The target is Protein ENX40_02980.

Target sequence: MSEQGFTEEEKQYLLRVARESIEATLDGKEYSPPQPPSERLLEKHGVFVTLTINGELRGCIGYLEPLKPLVYAVIDNAVNAAFEDPRFPPLQRNELSKIKIEISILSNPEEIHPHSPEELLKQLKPGVHGLIIRKGWAVATFLPQVWDELPTHEQFLANLCVKAGLYPDEWREPGMRFFIYTVEKFEEEK

Starting minibinder: MKYEKVKQFPGVLFFLKEPENDEEARAYREILRKMEKAKNAEEAFKIYEEYSKKYPDLLTIQYYAR

Predicted complex (target, then binder):
Amino acid sequence: MSEQGFTEEEKQYLLRVARESIEATLDGKEYSPPQPPSERLLEKHGVFVTLTINGELRGCIGYLEPLKPLVYAVIDNAVNAAFEDPRFPPLQRNELSKIKIEISILSNPEEIHPHSPEELLKQLKPGVHGLIIRKGWAVATFLPQVWDELPTHEQFLANLCVKAGLYPDEWREPGMRFFIYTVEKFEEEK
Amino acid sequence: MKYEKVKQFPGVLFFLKEPENDEEARAYREILRKMEKAKNAEEAFKIYEEYSKKYPDLLTIQYYAR
Repeated sequence: MSEQGFTEEEKQYLLRVARESIEATLDGKEYSPPQPPSERLLEKHGVFVTLTINGELRGCIGYLEPLKPLVYAVIDNAVNAAFEDPRFPPLQRNELSKIKIEISILSNPEEIHPHSPEELLKQLKPGVHGLIIRKGWAVATFLPQVWDELPTHEQFLANLCVKAGLYPDEWREPGMRFFIYTVEKFEEEK
Repeated sequence: MKYEKVKQFPGVLFFLKEPENDEEARAYREILRKMEKAKNAEEAFKIYEEYSKKYPDLLTIQYYAR
């Protein structure tokens, strides 16, 4: 049984660190996070940091694998979501008060081995699973939140294939690997 | 900020962090040279595999997911 509930204190710490790291980067300073409130925040996790302005995406960068302690993974990905997401220009200081930060902490991705498209659909749970696809060198992921916009399996899978630079129906063909994960998601209030 | 984005492909980004010592600085320069020559995602992932065991924080793969 997975034990993934983070406390409110832990969540607020991570949100604080994300914002302070972005601010320090604007100031041209190195950032050292304060002592975390628990050792759980030093455990390795995949994590995505999402920035929005007025409800619209402004950046979303993450690690899929548990490469480094969660505190430092949040710092890396907050800074990169703000300044290195190729879909957006680097964050400007006048945007700092406008962004809202959301953090999604990933379970370790689990490879699944469906023997048919039908079996894949049974194993992939809308609203619950994030999905990583890999075929050769093509890789892409959707967070579970994407089900809100792409609620059917076929919509979700087709758009994920296109994101990886593949044909929309490629998920029906042999040779694709699938990995599922879940997230704990939380965001700044106001 | 101590990141350099050294390659990107659909859905995936490769980053180098500023090296902390002379050994990492050598690896950093080697990775930059190799990534400049990488023609496709396969070559970039192979470079990642070559360096990631010894330098797990130096060359990273990050994703955009929304």

All structures and effects on binding described here are computed predictions, not measurements.

## Arg66 to Gly

What happens when the edit is arginine 66 to glycine, at the binder's C-terminus? Predicted affinity decreases, so the starting design remains the parent. Arg66 lies against the target's Thr50, Leu57, Cys60 and Leu143, forms a salt bridge with its Glu102 and makes a backbone hydrogen bond to its Arg87. The mutant cannot be placed reliably, but glycine has no side chain to supply the packing or charge, which probably explains the loss.

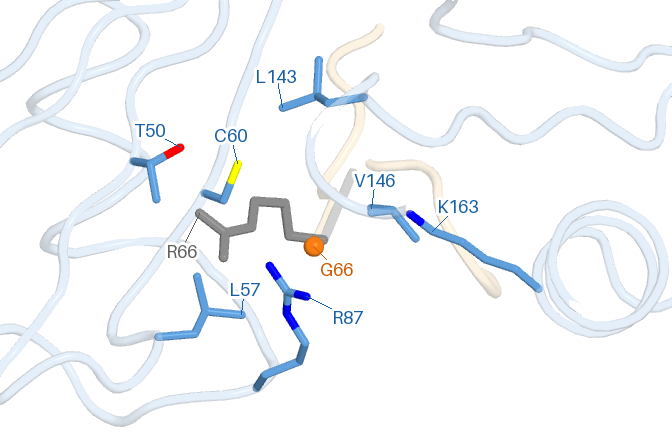
Arginine 66 to glycine, with the old side chain in gray, the new residue in orange and target residues, including Thr50, Leu57, Cys60 and Leu143, in blue. Here and below, any dashes link polar atoms that lie close in one sampled model; a bond that most other predictions lack is treated as absent in the text.

## Ala41 to Trp

How does the binder's second helix respond to alanine 41 to tryptophan? This mutant is expected to be a weaker binder and is set aside. Ala41 only grazes the target's Trp137. A bulky indole may not fit where a methyl group sits, though the mutant's placement is too uncertain to confirm a clash.

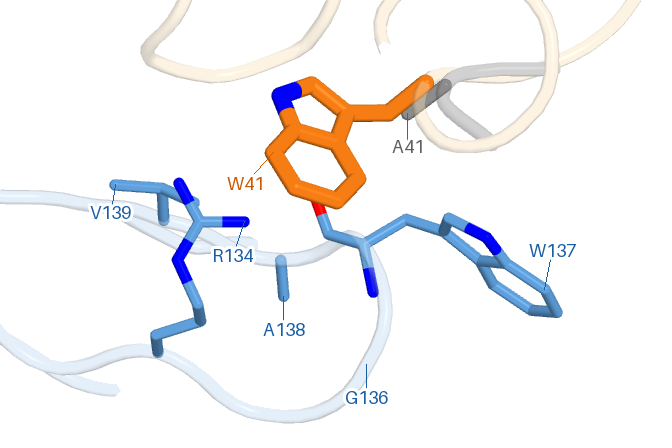
Alanine 41 to tryptophan, overlaid on the parent's pose, with target Arg134, Trp137 and Val139.

## Tyr63 to Arg

What follows from tyrosine 63 to arginine, in the binder's third strand? Predicted affinity falls sharply, and the parent stays. The binder's Tyr63 rests against target Phe48, Leu64 and Val139, while its backbone pairs with that of target Gly62. No dependable arrangement emerges for the mutant, but a charged side chain plausibly suits this hydrophobic patch far less than a ring.

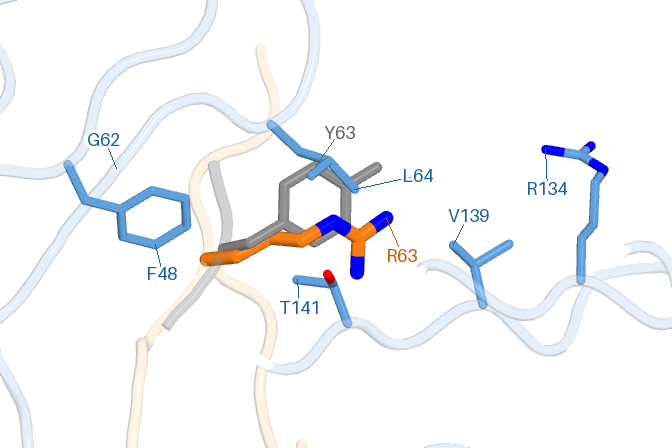
Tyrosine 63 to arginine, with target Phe48, Gly62, Leu64 and Val139.

## Tyr64 to Thr

And the neighbouring loop edit, tyrosine 64 to threonine? Predicted affinity increases, and this mutant becomes the parent. Tyr64 touches the target's Ile61, Pro86, Arg87 and Lys163. Threonine keeps only the packing against Arg87, but it preserves the backbone hydrogen bond to Lys163 and adds one from its side chain. That short-reach hydroxyl may be worth more here than the ring, even though binder Pro10 and Arg66 also lose some packing.

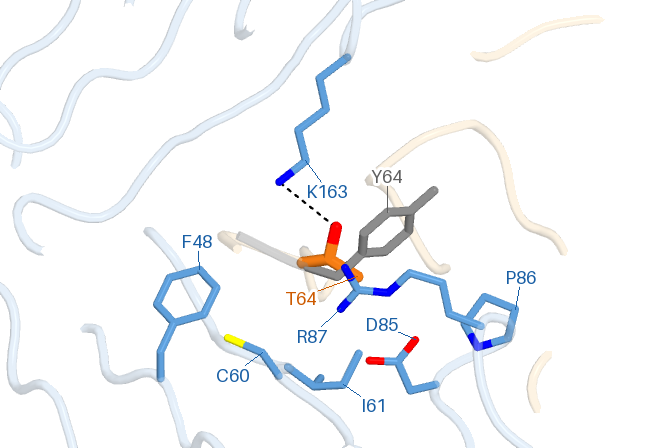
Tyrosine 64 to threonine, with target Ile61, Pro86, Arg87 and Lys163.

## Val12 to Glu

What does valine 12 to glutamate do in the binder's second strand? It is predicted to impair binding and is dropped. Either residue only brushes the target's Val139, and binder Lys5 and Leu13 actually gain packing, so the contacts do not explain the result. Glutamate's lower preference for strands could contribute.

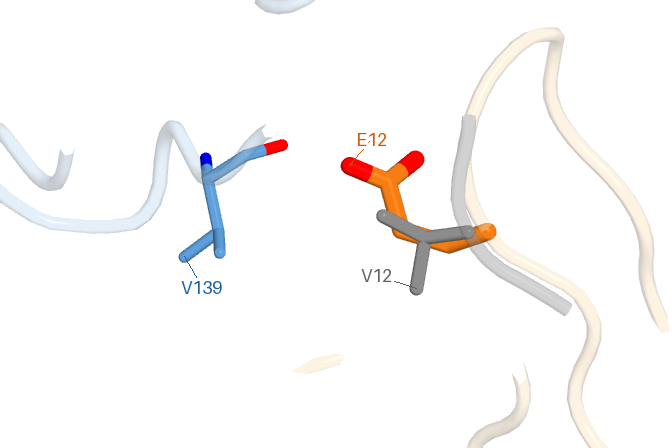
Valine 12 to glutamate, with target Val139.

## Tyr63 to Glu

How does the third strand fare with tyrosine 63 to glutamate? The mutant is expected to be a much weaker binder, leaving the parent unchanged. Glutamate keeps the backbone pairing with target Gly62, still touches target Phe48 and Leu64, and even hydrogen-bonds to the Leu64 backbone, but it loses target Val139. Since both charges do poorly here, the patch appears to favor a broad, uncharged aromatic surface.

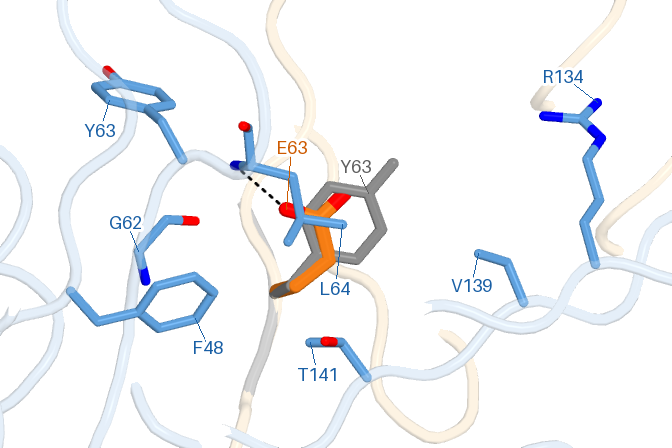
Tyrosine 63 to glutamate, with target Phe48, Gly62, Leu64 and Val139.

## Ile61 to Val

What comes of isoleucine 61 to valine, in the same strand? Predicted affinity rises, and Val61 joins Thr64 in the parent. Isoleucine skims the target's Gly62 and Tyr63, and valine, one carbon smaller, skims only the latter. Meanwhile, binder Thr60 settles against target Tyr63, and binder Lys5 loses a salt bridge to target Glu84. The benefit may be indirect, coming from how the strand sits.

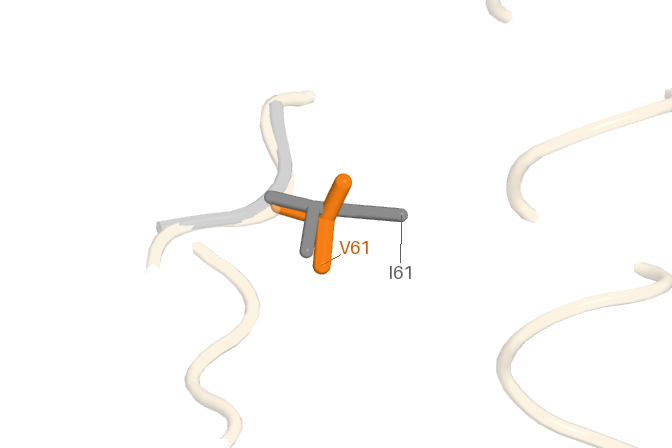
Isoleucine 61 to valine, with no target residue near enough to be drawn.

## Ala65 to Arg

What is the effect of alanine 65 to arginine, in the binder's tail? Predicted affinity decreases steeply, and the edit is discarded. Ala65 nestles against the target's Phe48 and Leu143 and shares a backbone hydrogen bond with the latter. The mutant's position is unresolved, but such a close approach probably leaves little room for a long, charged side chain.

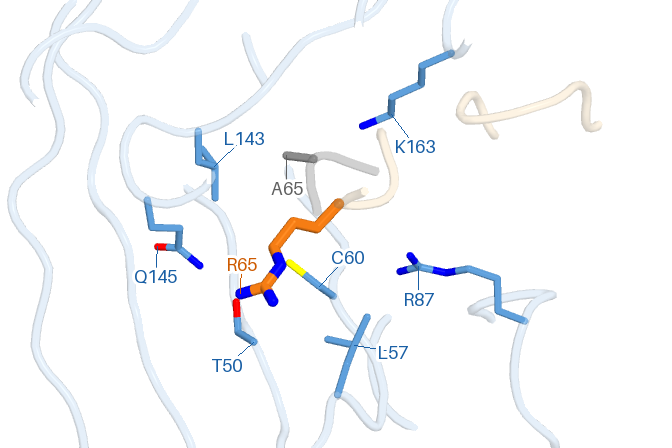
Alanine 65 to arginine, with target Thr50, Arg87, Leu143 and Lys163.

## Gly11 to Asp, Asp57 to Glu

What if two binder loops change together, glycine 11 to aspartate and aspartate 57 to glutamate? The pair is predicted to impair binding severely and is not kept. Gly11 hardly reaches the target's Lys163, whereas Asp11 forms a salt bridge with it and touches target Ala140. However, Glu57 loses the salt bridge that Asp57 makes to target Lys68, and binder Thr60 leaves target Tyr63. Losing glycine's flexibility may also matter, but neither edit can be blamed alone.

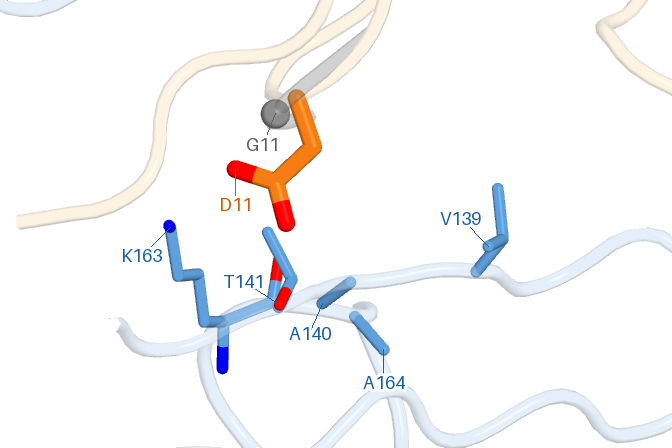
Glycine 11 to aspartate, with target Ala140, Thr141 and Lys163.

## Phe15 to Gln, Asp57 to Gln

How do phenylalanine 15 to glutamine, in the second strand, and aspartate 57 to glutamine work together? Predicted affinity falls a long way, so the parent stands. The Phe15 ring lies against the target's Asn80 and Glu84, while Gln15 offers just a hydrogen bond to Asn80. Neutral Gln57 gives up the salt bridge to target Lys68 and finds no lasting partner. Either loss, or both, could be responsible.

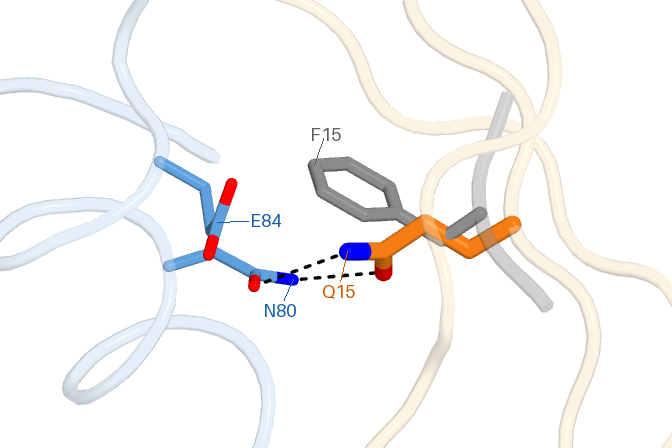
Phenylalanine 15 to glutamine, with target Asn80 and Glu84.

## Phe45 to Arg, Glu49 to Asp

What about phenylalanine 45 to arginine with glutamate 49 to aspartate, both in the second helix? Predicted affinity is about the same, and the parent is retained. Binder position 45 trades packing on target Trp137 for a salt bridge with target Glu65, but comes near the like charge of target Arg134. The shorter Asp49 loses a faint contact with Trp137. Elsewhere, binder Asn40 meets Trp137 and binder Tyr3 loses its hydrogen bond to target Asp76, so gains and losses may cancel.

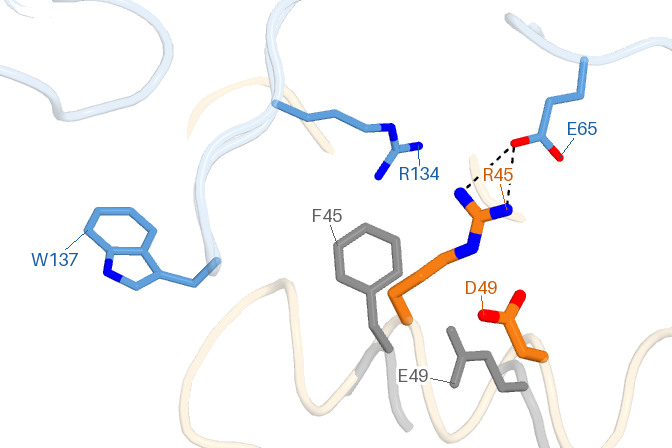
Phenylalanine 45 to arginine and glutamate 49 to aspartate, with target Glu65, Arg134 and Trp137.

## Tyr3 to Arg, Pro10 to Gly

Where do the loop edits tyrosine 3 to arginine and proline 10 to glycine lead? The mutant is expected to be a stronger binder, and both edits pass into the parent. Tyr3 touches and hydrogen-bonds to the target's Asp76. Arg3 keeps the packing and forms a salt bridge there, despite the nearby positive charge of target Lys68. Binder position 10 makes little contact before or after.

Elsewhere, binder Gln62 loses its hydrogen bond to target Asn80, and binder Arg66 its salt bridge to target Glu102. The new charge pair is a plausible source of the gain, but a more flexible loop at Gly10 could share the credit.

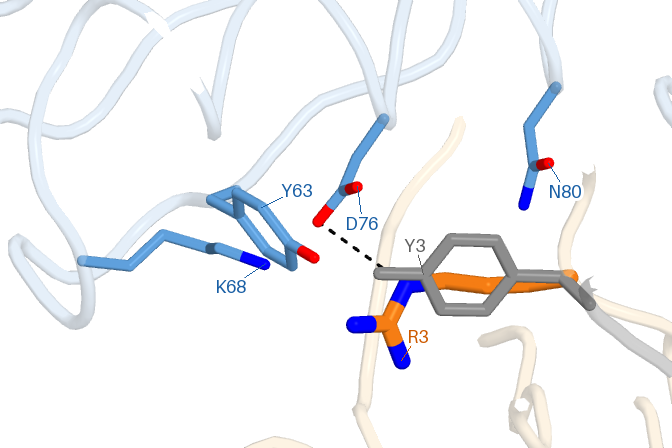
Tyrosine 3 to arginine, with target Lys68, Asp76 and Asn80.

## Phe15 to Tyr

What does an added hydroxyl do in phenylalanine 15 to tyrosine? Predicted affinity holds roughly steady, and the parent keeps Phe15. Both rings lie against the target's Asn80 and Glu84, and tyrosine adds a hydrogen bond to the Glu84 backbone. Binder Lys2 and Lys5 gain contacts, while binder Phe45 leaves target Val139. The new bond may do little more than replace one to water.

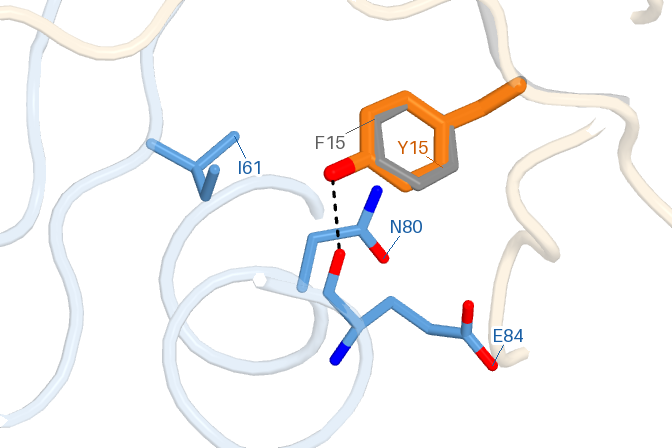
Phenylalanine 15 to tyrosine, with target Ile61, Asn80 and Glu84.

## Glu42 to Met, Asp57 to Glu

How does glutamate 42 to methionine, in the second helix, combine with aspartate 57 to glutamate? Predicted affinity decreases, and neither edit is carried forward. Met42 rests on the target's Trp137 as Glu42 does, and this time Glu57 keeps the salt bridge to target Lys68. Binder Arg66 slips away from target Val146, but contacts at the edited positions offer no clear explanation.

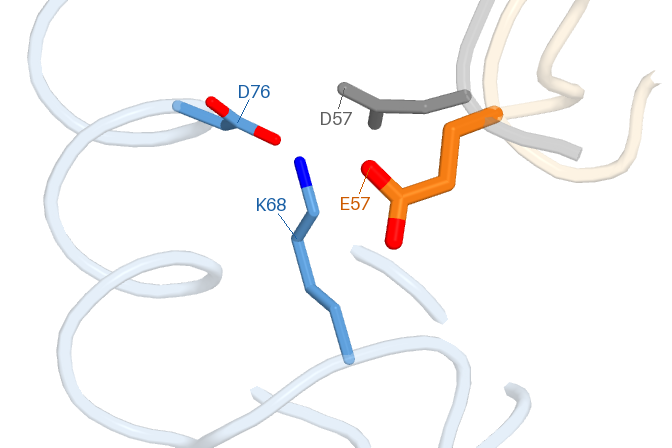
Aspartate 57 to glutamate, with target Lys68 and Asp76.

## Arg3 to Glu, Phe45 to Tyr

What results from arginine 3 to glutamate together with phenylalanine 45 to tyrosine? These edits are predicted to impair binding greatly, and the parent stays. Glu3 hydrogen-bonds to target Asn80, but puts a negative charge beside target Asp76, where Arg3 has a salt bridge. Tyr45 holds on to target Trp137 but loses target Val139, and binder Arg66 also sheds some packing. Charge repulsion is a likely contributor, though the pair does not isolate it.

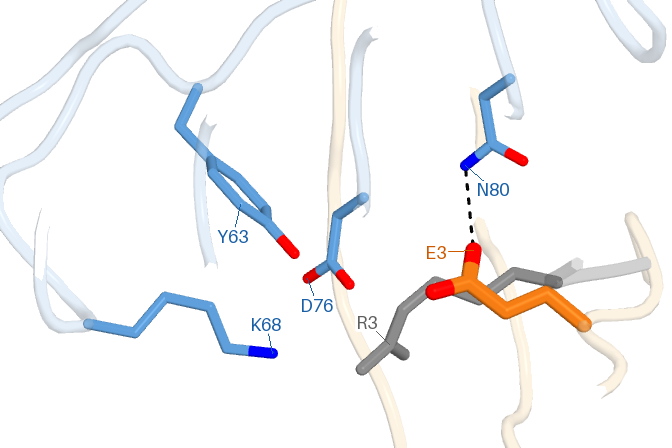
Arginine 3 to glutamate, with target Lys68, Asp76 and Asn80.

## What the predictions favor

The best design overall carries tyrosine 3 to arginine, proline 10 to glycine, isoleucine 61 to valine and tyrosine 64 to threonine. It is expected to be a much stronger binder than the start, and its interface is modelled with confidence.

Its sequence: MKREKVKQFGGVLFFLKEPENDEEARAYREILRKMEKAKNAEEAFKIYEEYSKKYPDLLTVQYTAR

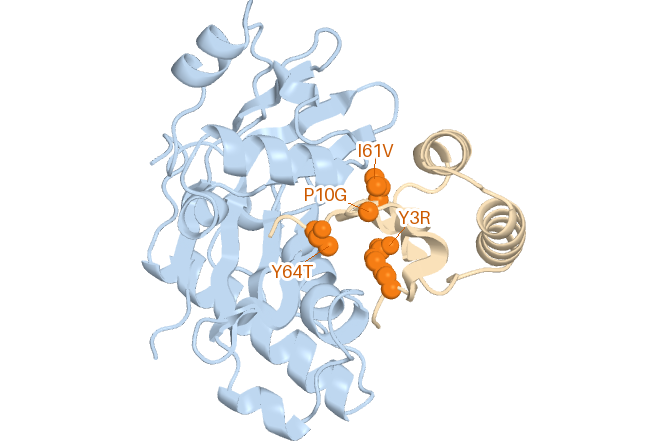
The whole final complex, with the target in pale blue, the binder in pale orange and the side chains that differ from the start as orange spheres.

The binder's third strand and tail carry much of the interface, with Gln62 hydrogen-bonded to target Asn77. Along this stretch, the predictions favor valine over isoleucine at 61, an aromatic ring at 63 for target Phe48, Leu64 and Val139, and a small hydrogen-bonding residue at 64 for target Lys163. They also favor a small side chain at 65 and a long one at 66, where arginine lies along target Leu57 and Leu143 and, in this design, pairs with target Glu149.

Around that core, the evidence comes largely from paired edits and is less certain. It points to a positive charge at binder position 3 facing target Asp76, a ring at 15 against target Asn80 and Glu84, and aspartate at 57 near target Lys68.

The predictions argue against either charge at binder position 63, bulk at 41 or 65, glycine at 66, and glutamate at 12 and probably at 3. An added hydrogen bond or salt bridge is not enough by itself and has to be weighed against the packing it replaces.